How does a small helical protein grip a surface that is part greasy and part polar? The site considered here, on a NUDIX hydrolase from Bacteroidota, has aromatic and aliphatic side chains on its strands, bordered by loops with acidic residues and exposed backbone. Covering such a surface displaces water, and buried polar groups generally need new partners in return.

The target sequence: MYKVFYKDRTVFFVDHDQNLSAEADASVHFFTNRDVLKTSLTNFLSNPALKNLYVVHENIEYVFNEFIKLYKLIEASGGLVKNNNNEFLFIYRREKWDLPKGKLEKTESPEAGAIREVEEECGITELEIKNLIEITYHTYNLKEKDILKRTYWFEMLSKGTKNPKPQTEEEITEAKWINADDLSEVLNNTFPSIIEVLKKANIVKTE

The starting design, a 71-residue minibinder: LLEKIRIYVAAAEQATSLRYLRYLLRVAQQEFPNPPFQRPLERVARKRYTDVDRFRRDLAAAFREVLRLAQ

Modelled complex:
């Protein structure tokens, strides 16, 4: 299954669905080709009463690859960094909580990019990657181009004791350690992709 | 309506698994509840398919009949 976030709305790529047609704020599209999919996406996005679009096909890898071709793909990576005090590293940027992340450089591996971005955005070093948590997808428009951002999220340990320092050049106004028990402020003011990462990492309950 | 029915026709014609064909049929029965549309769908629904090619042809034909009835 693939999830693509359009702000607070979601497009799902699934190979079956049991009762999706019963959801009042959802629509279902059976994939046939890219042009018909593009029309279905346009209709979905133009109807604000719909929260979810389910794109259904028996080969979701094929369909998702066709979907990507509708966008300019930008790859990024970031980290969910834990310290020895059961605290997680968050940034505050443009009035929202986020995880440290950024665009991959040319020929840079997702792992190397995640380490570099945490160090650049938060000043935190001595990082160890534990595993890949999730790959998230979201869309935005930039200079009349439709962007699909694919972000690789890694679970990381920080062995250092330094306080984080926000990279103000990137409009990050806060970088801080937040205890796992005190995440409500983050959860009330973050992006759907960040909530997905926290759920996959078993930090937040799955609904 | 007509464009939605055409999507079901195209989806059935491309399908390669019994599971996906059964799913398309089930959703179509919910989507097109009016009695004229239900007759061709029910005829396919009563059969037990073990051959994908036969199911694909019968289901695609049923959806084409729904399309004709909607015109």
């Amino acid at each position: 299954m693939y999830k693509v976030f359009y702000k607070d709305r979601t497009v799902f790529f699934v190979d079956h669905d049991q009762n999706l047609s019963a959801e009042a704020d959802a629509s279902v599209h059976f994939f046939t080709n890219r042009d018909v999919l593009k029309t279905s996406l346009t209709n979905f996005l133009s109807n604000p009463a719909l929260k979810n679009l389910y794109v259904v096909h028996e080969n979701i890898e094929y369909v998702f690859n066709e979907f990507i071709k509708l966008y300019k793909l930008i790859e990024a990576s970031g980290g969910l960094v834990k310290n020895n005090n059961n605290e997680f590293l968050f940034i505050y940027r443009r009035e929202k909580w986020d995880l440290p992340k950024g665009k991959l450089e040319k020929t840079e591996s997702p792992e190397a990019g995640a380490i570099r971005e945490v160090e650049e955005e938060c000043g935190i070093t001595e990082l160890e990657i534990k595993n890949l948590i999730e790959i998230t997808y979201h869309t935005y428009n930039l200079k009349e181009k439709d962007i699909l951002k694919r972000t690789y999220w890694f679970e990381m340990l920080s062995k250092g004791t330094k306080n984080p320092k926000p990279q103000t050049e990137e409009e990050i106004t806060e970088a801080k350690w937040i205890n796992a028990d005190d995440l409500s402020e983050v959860l009330n003011n973050t992006f759907p992709s960040i909530i997905e990462v926290l759920k996959k990492a078993n930090i937040v309950k799955t609904e | 309506l007509l464009e939605k029915i055409r999507i079901y026709v195209a989806a059935a014609e491309q399908a390669t698994s019994l599971r996906y064909l059964r799913y398309l049929l089930r959703v179509a029965q919910q989507e097109f509840p009016n009695p004229p549309f239900q007759r061709p769908l029910e005829r396919v629904a009563r059969k037990r398919y073990t051959d994908v090619d036969r199911f694909r042809r019968d289901l695609a034909a049923a959806f084409r009949e729904v399309l004709r009835l909607a015109q």

All structures and outcomes here are computed predictions, and none has been tested in the lab.

At the start, binder residues Ile7 and Tyr8 in helix 1 and Tyr20, Tyr23, Leu24 and Val27 in helix 2 gather around the target's Phe30. The binder's Gln14 hydrogen-bonds to the backbone of target Thr32, while Thr16 and Ser17, in the loop between those helices, hydrogen-bond to target Glu58. Each variant is made from the best design so far and compared with it.

## Variant 1: Arg26Gln

With Arg26Gln installed, the design is predicted to be a better binder. The arginine in helix 2 only grazes target Asp17, and the glutamine has no lasting contact with the target. Elsewhere, binder Ile7 comes off target Phe30. These contacts do not explain the gain. The edit is carried forward.

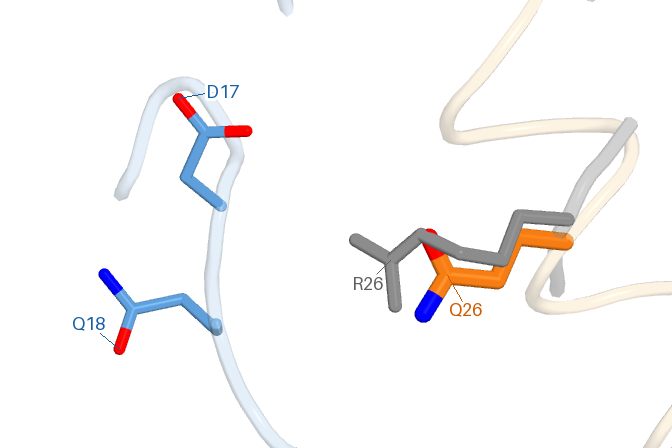
Arg26Gln near target Asp17 and Gln18, with the old side chain in gray, the new one in orange and target residues in blue. Here and below, any dashes link polar atoms that lie close in one sampled model; the description keeps to bonds found in a majority of the models.

## Variant 2: Gln14Asp

The prediction for Gln14Asp is a large loss of affinity. In helix 1, the glutamine rests against target Thr32 and hydrogen-bonds to its backbone. With aspartate, the binder cannot be placed reliably on the target. Aspartate is shorter, negatively charged and lacks the amide's hydrogen-bond donor, so it plausibly cannot maintain that link. Gln14 stays.

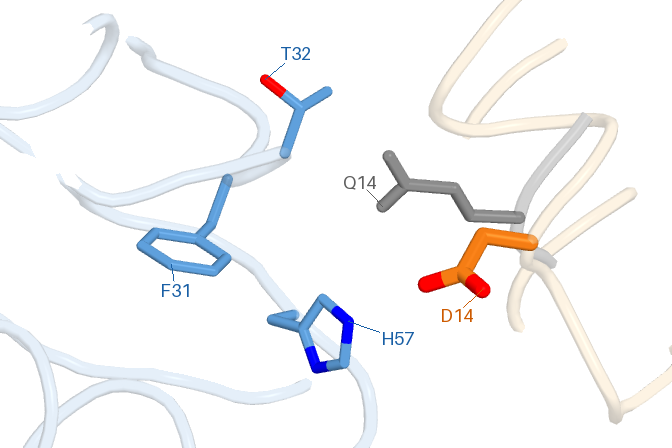
Gln14Asp with target Phe31, Thr32 and His57.

## Variant 3: Ala15Lys and Tyr23Gln

Carrying Ala15Lys and Tyr23Gln, the binder is expected to attach far less firmly. Loop position 15 only brushes target Glu58 with either side chain. Binder Tyr23, however, lies across target His16, Asp17, Phe30 and Val56, and glutamine retains only His16. Binder Gln14 also switches from target Thr32 to Phe31 and His57. Losing the ring's broad packing surface seems the likelier cause, though the edits are not separated. Both are dropped.

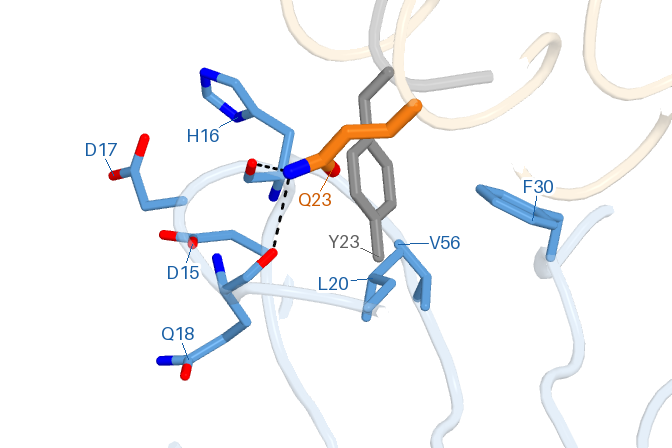
Tyr23Gln among target residues including His16, Asp17, Phe30 and Val56.

## Variant 4: Ala15Ile and Leu24Ile

According to the model, Ala15Ile with Leu24Ile likely diminishes binding sharply. Beforehand, binder Ala15 hardly reaches target Glu58, and binder Leu24 sits against target Phe30. Afterwards there is no dependable pose to inspect. Isoleucine branches close to the backbone, which could strain the loop or disturb helix packing, but the pair cannot tell us which. Neither edit is retained.

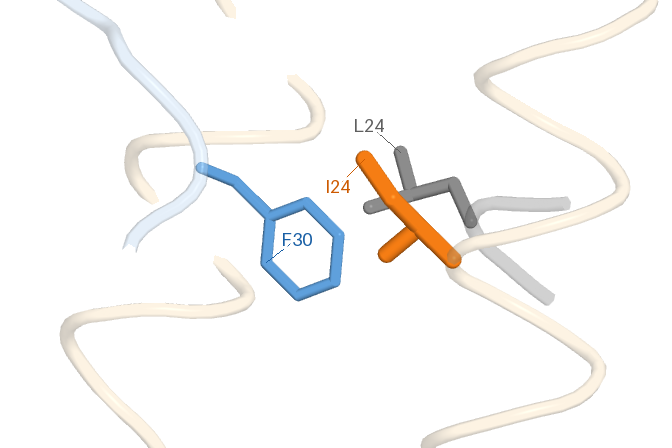
Leu24Ile beside target Phe30.

## Variant 5: Thr16Arg

In the Thr16Arg variant, the binder's predicted hold is essentially unchanged. Threonine hydrogen-bonds to target Glu58 through both backbone and side chain. Arginine keeps the backbone bond and, despite its charge, forms no salt bridge. This suggests that the hydroxyl is dispensable, but with nothing gained, Thr16 stays.

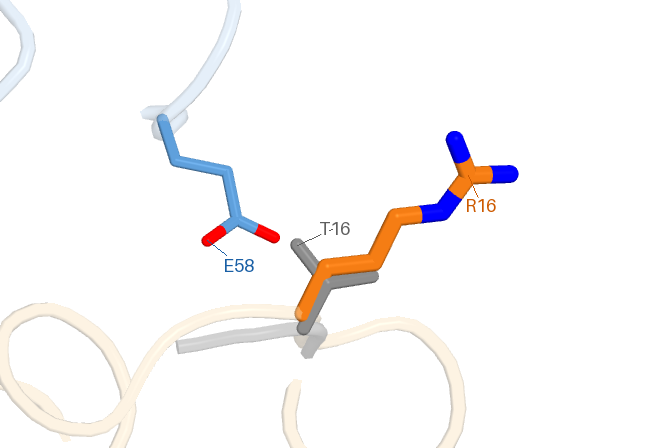
Thr16Arg beside target Glu58.

## Variant 6: Tyr23His

With Tyr23His in place, the design is predicted to be a far poorer binder. Histidine keeps the tyrosine's contacts with target His16, Asp17 and Phe30 and adds a hydrogen bond to the Asp17 backbone, but it loses target Val56. A more polar side chain may be a poor match for this partly greasy patch, which would also fit the earlier glutamine result. The edit is discarded.

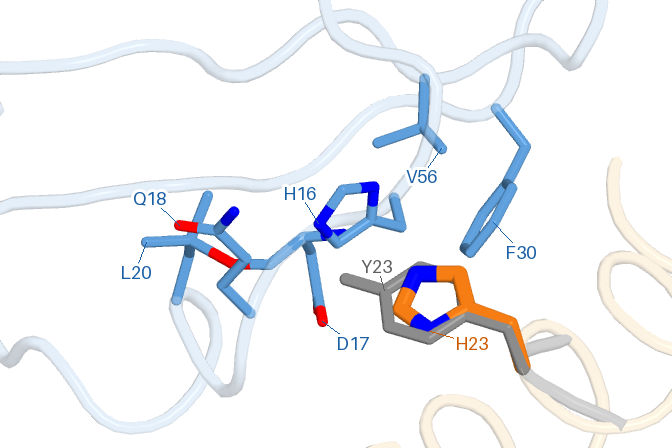
Tyr23His among target residues including His16, Asp17, Phe30 and Val56.

## Variant 7: Tyr23Leu and Gln30Arg

Together, Tyr23Leu and Gln30Arg are computed to enhance affinity. Of the tyrosine's target partners, leucine keeps only Phe30. Farther along helix 2, binder Gln30 scarcely reaches target Ser21, whereas the longer arginine hydrogen-bonds to it.

Leucine loses target Val56 just as histidine and glutamine do, so nonpolar character may matter more at binder position 23 than any one contact. Alternatively, the arginine may be offsetting a cost there. Both edits are carried forward, with the credit shared.

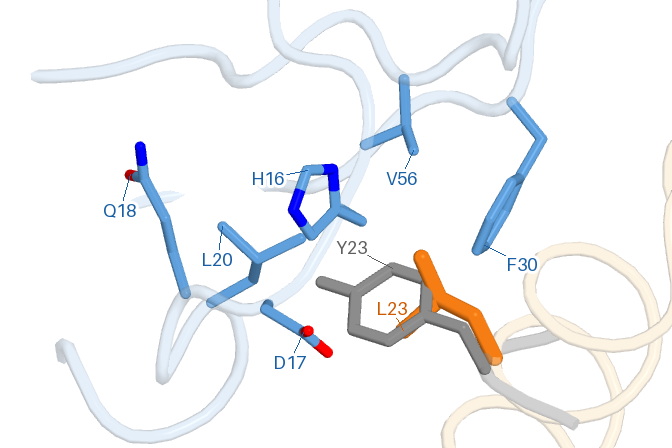
Tyr23Leu with target His16, Asp17, Phe30, Val56 and their neighbors.

## Variant 8: Thr16Asn and Tyr20Lys

Carrying Thr16Asn and Tyr20Lys, the binder is expected to attach much less firmly, and no trustworthy pose emerges. Before the edits, binder Thr16 bonds to target Glu58, while binder Tyr20 fits against target Phe30, Val56, His57 and Glu58 and hydrogen-bonds to the Val56 backbone. Flexible lysine offers neither a flat ring nor a hydroxyl. Since position 16 has already tolerated a change, Tyr20Lys is the stronger suspect. Both edits are dropped.

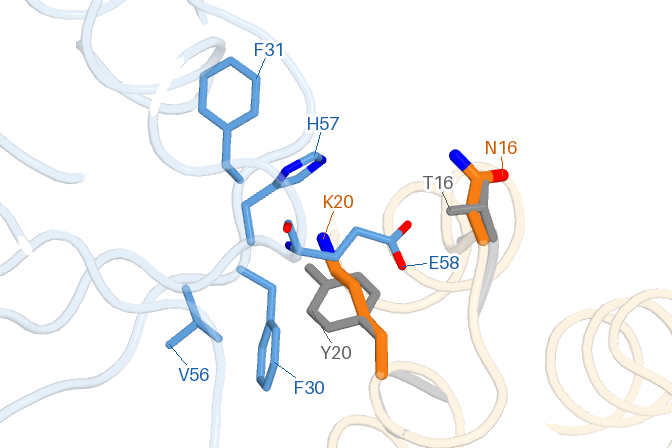
Tyr20Lys and Thr16Asn laid onto the earlier design's pose, with target Phe30, Phe31, Val56, His57 and Glu58.

## Variant 9: Ala10Glu

From what the model says, Ala10Glu likely has little effect on binding. Both side chains rest on target Thr32 from helix 1, and glutamate adds a hydrogen bond to target Asn33. That bond may merely repay the cost of taking polar groups away from water. Ala10 stays.

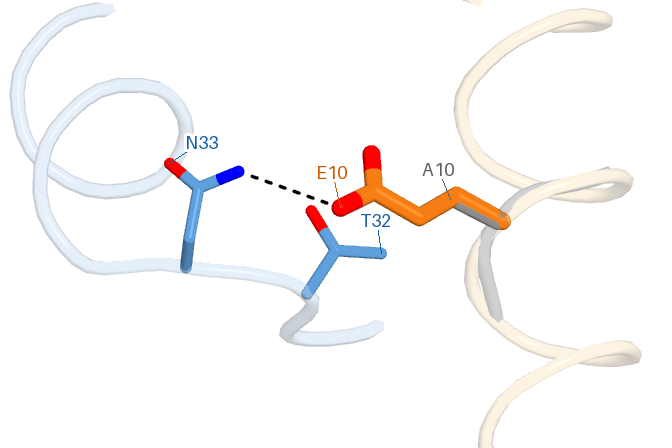
Ala10Glu with target Thr32 and Asn33.

## Variant 10: Leu24Ile and Glu42Gly

In the variant with Leu24Ile and Glu42Gly, the binder's predicted hold is stronger. Isoleucine sits against target Phe30 as leucine did, while binder Leu23 loses its contact with that ring. Position 42, in helix 3, has no persistent target contact either way.

The contacts offer no clear reason for the gain, and neither edit is isolated. Still, Ile24 is evidently acceptable here, which casts suspicion on Ala15Ile in variant 4, although the surrounding sequence differs. Both edits are carried forward.

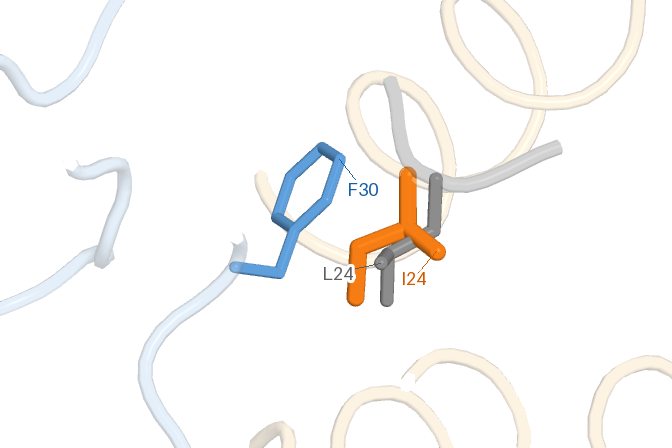
Leu24Ile next to target Phe30.

## Variant 11: Tyr20Arg and Gln26Tyr

With Tyr20Arg and Gln26Tyr installed, the design is predicted to be a much weaker binder. Arginine forms a salt bridge with target Glu58 and still touches Phe30, but loses target His57 and the bond to the Val56 backbone. The new Tyr26 leans on target Asp17 and Leu20, where glutamine only skimmed Asp17. The whole binder shifts, and its Gln14 loses the bond to target Thr32. The new contacts apparently cannot make up for the old arrangement, and both edits are dropped.

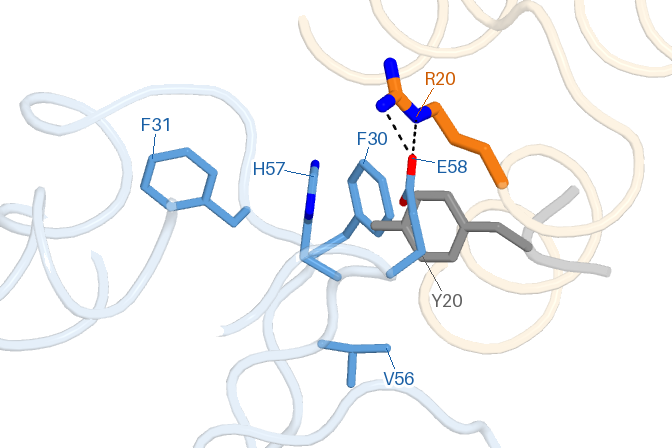
Tyr20Arg with target Phe30, Phe31, Val56, His57 and Glu58.

## Variant 12: Ile7Ala and Tyr20Arg

The computed verdict on Ile7Ala with Tyr20Arg is greatly reduced affinity. Binder Ile7 reaches target His29 and Val36, whereas the small alanine touches target Thr32 instead. Arginine again pairs with target Glu58, this time with none of the tyrosine's packing. The pose moves, and binder Gln14 leaves target Thr32. Either edit could contribute, since each removes packing surface. Neither is kept.

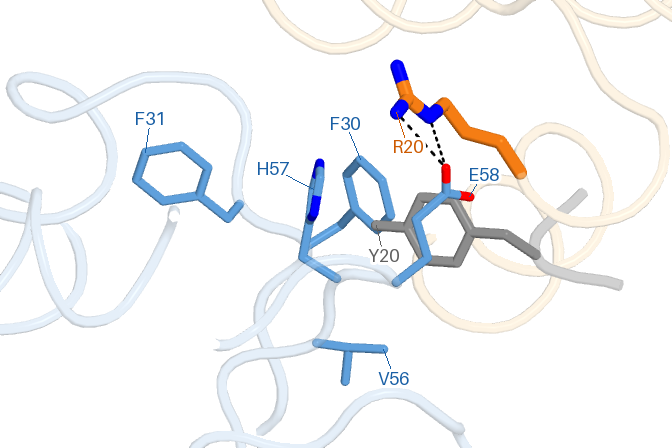
Tyr20Arg near target residues including Phe30, Val56 and Glu58.

## Variant 13: Tyr8Gly and Tyr20Phe

Carrying Tyr8Gly and Tyr20Phe, the binder is modelled as attaching far less firmly. Glycine nearly abolishes position 8's contact with target Phe30 and may loosen helix 1. Phenylalanine keeps target His57 and Glu58 but leaves Phe30 and, lacking a hydroxyl, cannot bond to the Val56 backbone. The binder's loop also loses its backbone bonds to target Glu58. The hydroxyl may help seat this whole region, but the glycine clouds that reading. Both tyrosines stay.

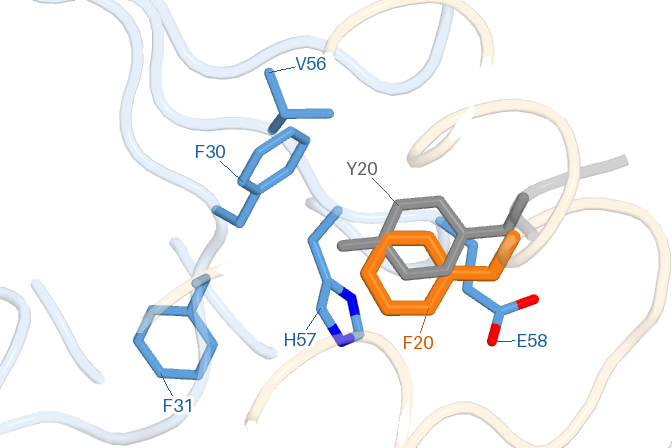
Tyr20Phe with target Phe30, Phe31, Val56, His57 and Glu58.

## Variant 14: Arg19His and Tyr20Arg

The model indicates that Arg19His with Tyr20Arg likely weakens binding severely. Binder Arg19 and Tyr20 hydrogen-bond to the target backbone at Asp15 and Val56 respectively, and once both are replaced, the binder's position is uncertain. The edits are dropped. Every variant lacking Tyr20 has fared badly, which points to its importance, although each also carries a second edit.

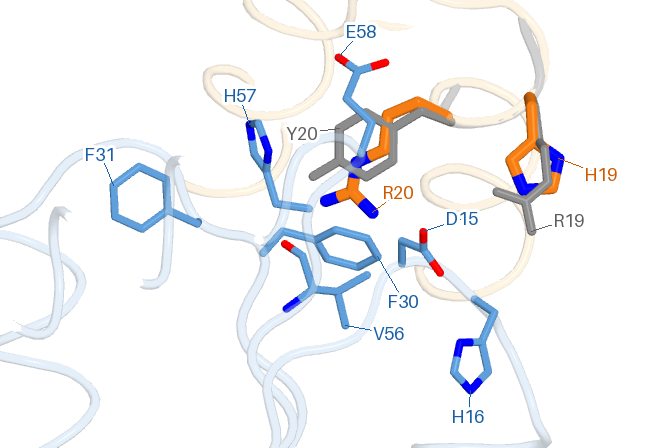
Tyr20Arg and Arg19His laid onto the earlier design's pose, with target residues including Asp15, Phe30, Val56 and Glu58.

## Variant 15: Thr16Lys

In the Thr16Lys variant, the binder's computed grip is about the same. Like arginine, lysine preserves the backbone bond to target Glu58 and gives up the side-chain bond. Elsewhere, some packing is gained on target Val56 and Phe30, while binder Arg30 loses a salt bridge with target Asp17. The backbone again appears to be what counts at position 16. The edit is not adopted.

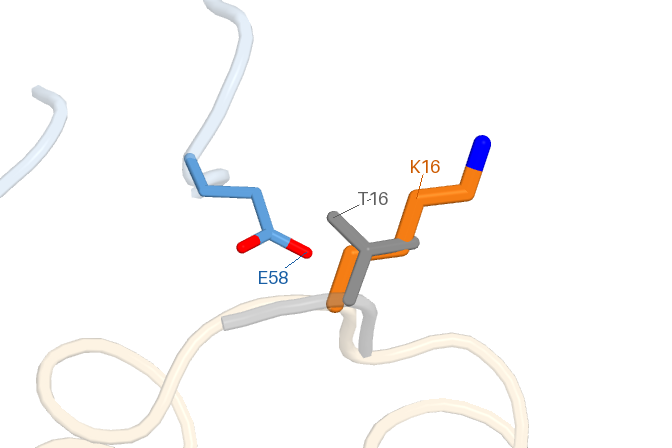
Thr16Lys beside target Glu58.

## Variant 16: Ile24Gly and Glu31Gln

With Ile24Gly and Glu31Gln, the design is expected to be a far inferior binder. Glycine hardly reaches target Phe30, which isoleucine pressed against. Binder Glu31 lies against target Ser21, whereas glutamine only grazes target Val28. Hydrogen bonds to target Thr32 and Ser21 also disappear. A gap beside the aromatic ring and a floppier helix 2 are plausible causes, though Glu31Gln may contribute. Both edits are discarded.

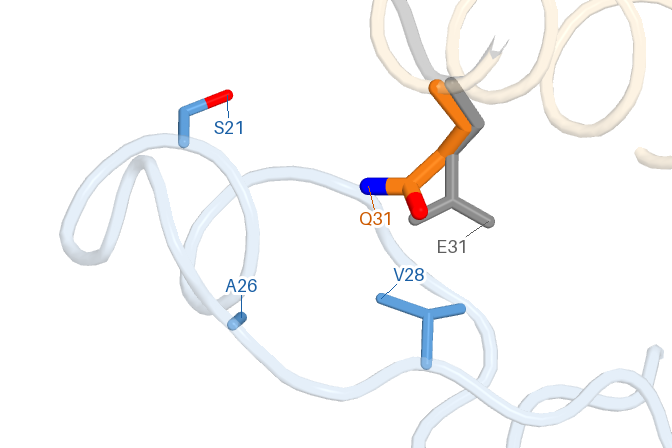
Glu31Gln with target Ser21, Ala26 and Val28.

## Variant 17: Arg30Val

Arg30Val is predicted to be roughly neutral for affinity. The arginine has a salt bridge with target Asp17 and a hydrogen bond to target Ser21, while valine simply rests against the serine. Binder Arg19 also loses its bond to target Asp15. These polar links seem to add little overall, a reason for caution in crediting arginine with the gain in variant 7. Arg30 stays.

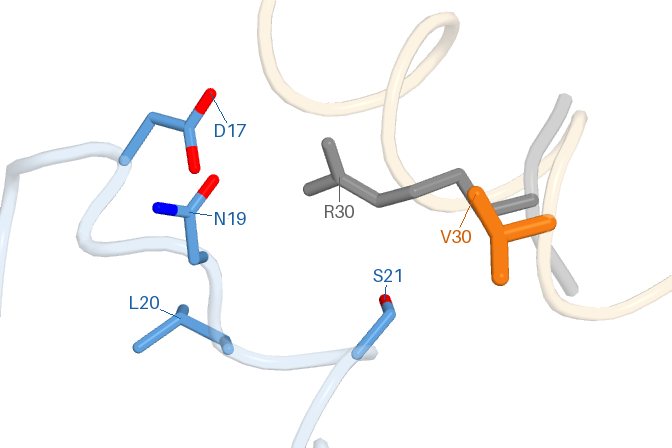
Arg30Val with target Asp17, Asn19, Leu20 and Ser21.

## Variant 18: Gln14His and Val27Arg

Carrying Gln14His and Val27Arg, the binder is predicted to attach much more loosely. Histidine gives up the glutamine's packing and hydrogen bond at target Thr32 and only brushes target Glu58. Arginine keeps the valine's contact with target Phe30 and adds target Val28, but it brings a charge to a nonpolar patch. Binder Arg30 also loses its bond to target Ser21. Either edit could be responsible, and neither is kept.

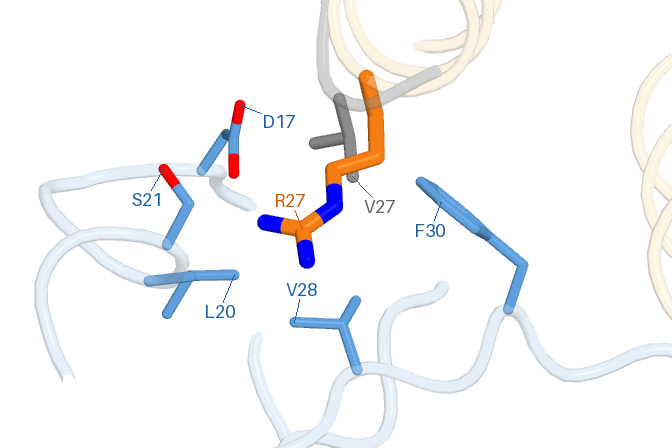
Val27Arg with target Asp17, Leu20, Ser21, Val28 and Phe30.

## What this target wants

The best design overall carries Tyr23Leu, Leu24Ile, Arg26Gln, Gln30Arg and Glu42Gly. It is predicted to be far better than the start, and its interface is modelled with confidence.

Its sequence: LLEKIRIYVAAAEQATSLRYLRLILQVAQREFPNPPFQRPLGRVARKRYTDVDRFRRDLAAAFREVLRLAQ

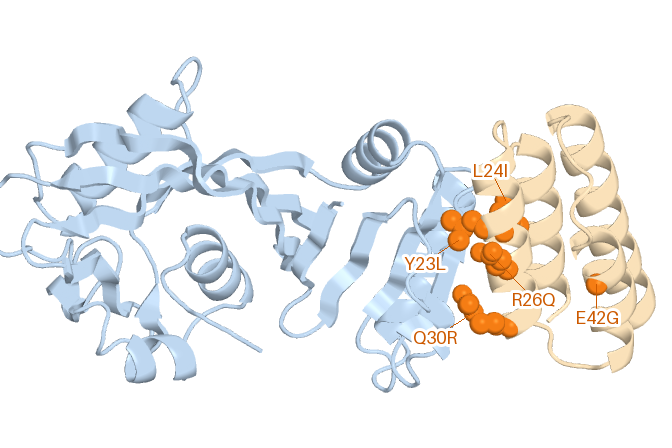
The final complex, with the target in pale blue, the binder in pale orange and side chains that differ from the start as orange spheres.

The predictions favor a nonpolar cluster around target Phe30, supplied here by binder Tyr8, Ala11, Tyr20, Ile24 and Val27. Beside it, binder Ile7 covers target His29 and Val36, and binder Leu23 ends up against target His16, Asp17 and Val56. They also favor hydrogen bonds that involve backbone: binder Gln14 to target Thr32, the binder's Tyr20 hydroxyl to target Val56, and the binder's loop at positions 16 and 17 to target Glu58.

Some binder positions leave room for choice. Position 10 accepts alanine or glutamate, position 16 threonine, arginine or lysine, and position 30 arginine or valine.

The clearest things to avoid in the binder are aspartate at 14 and histidine at 23, each tested alone. Paired edits also argue, less directly, against replacing Tyr20, enlarging Ala15, stripping the side chains at 7, 8 or 24, or putting a charge at 27. On this surface, the predictions favor preserving the nonpolar packing and backbone hydrogen bonds over adding salt bridges.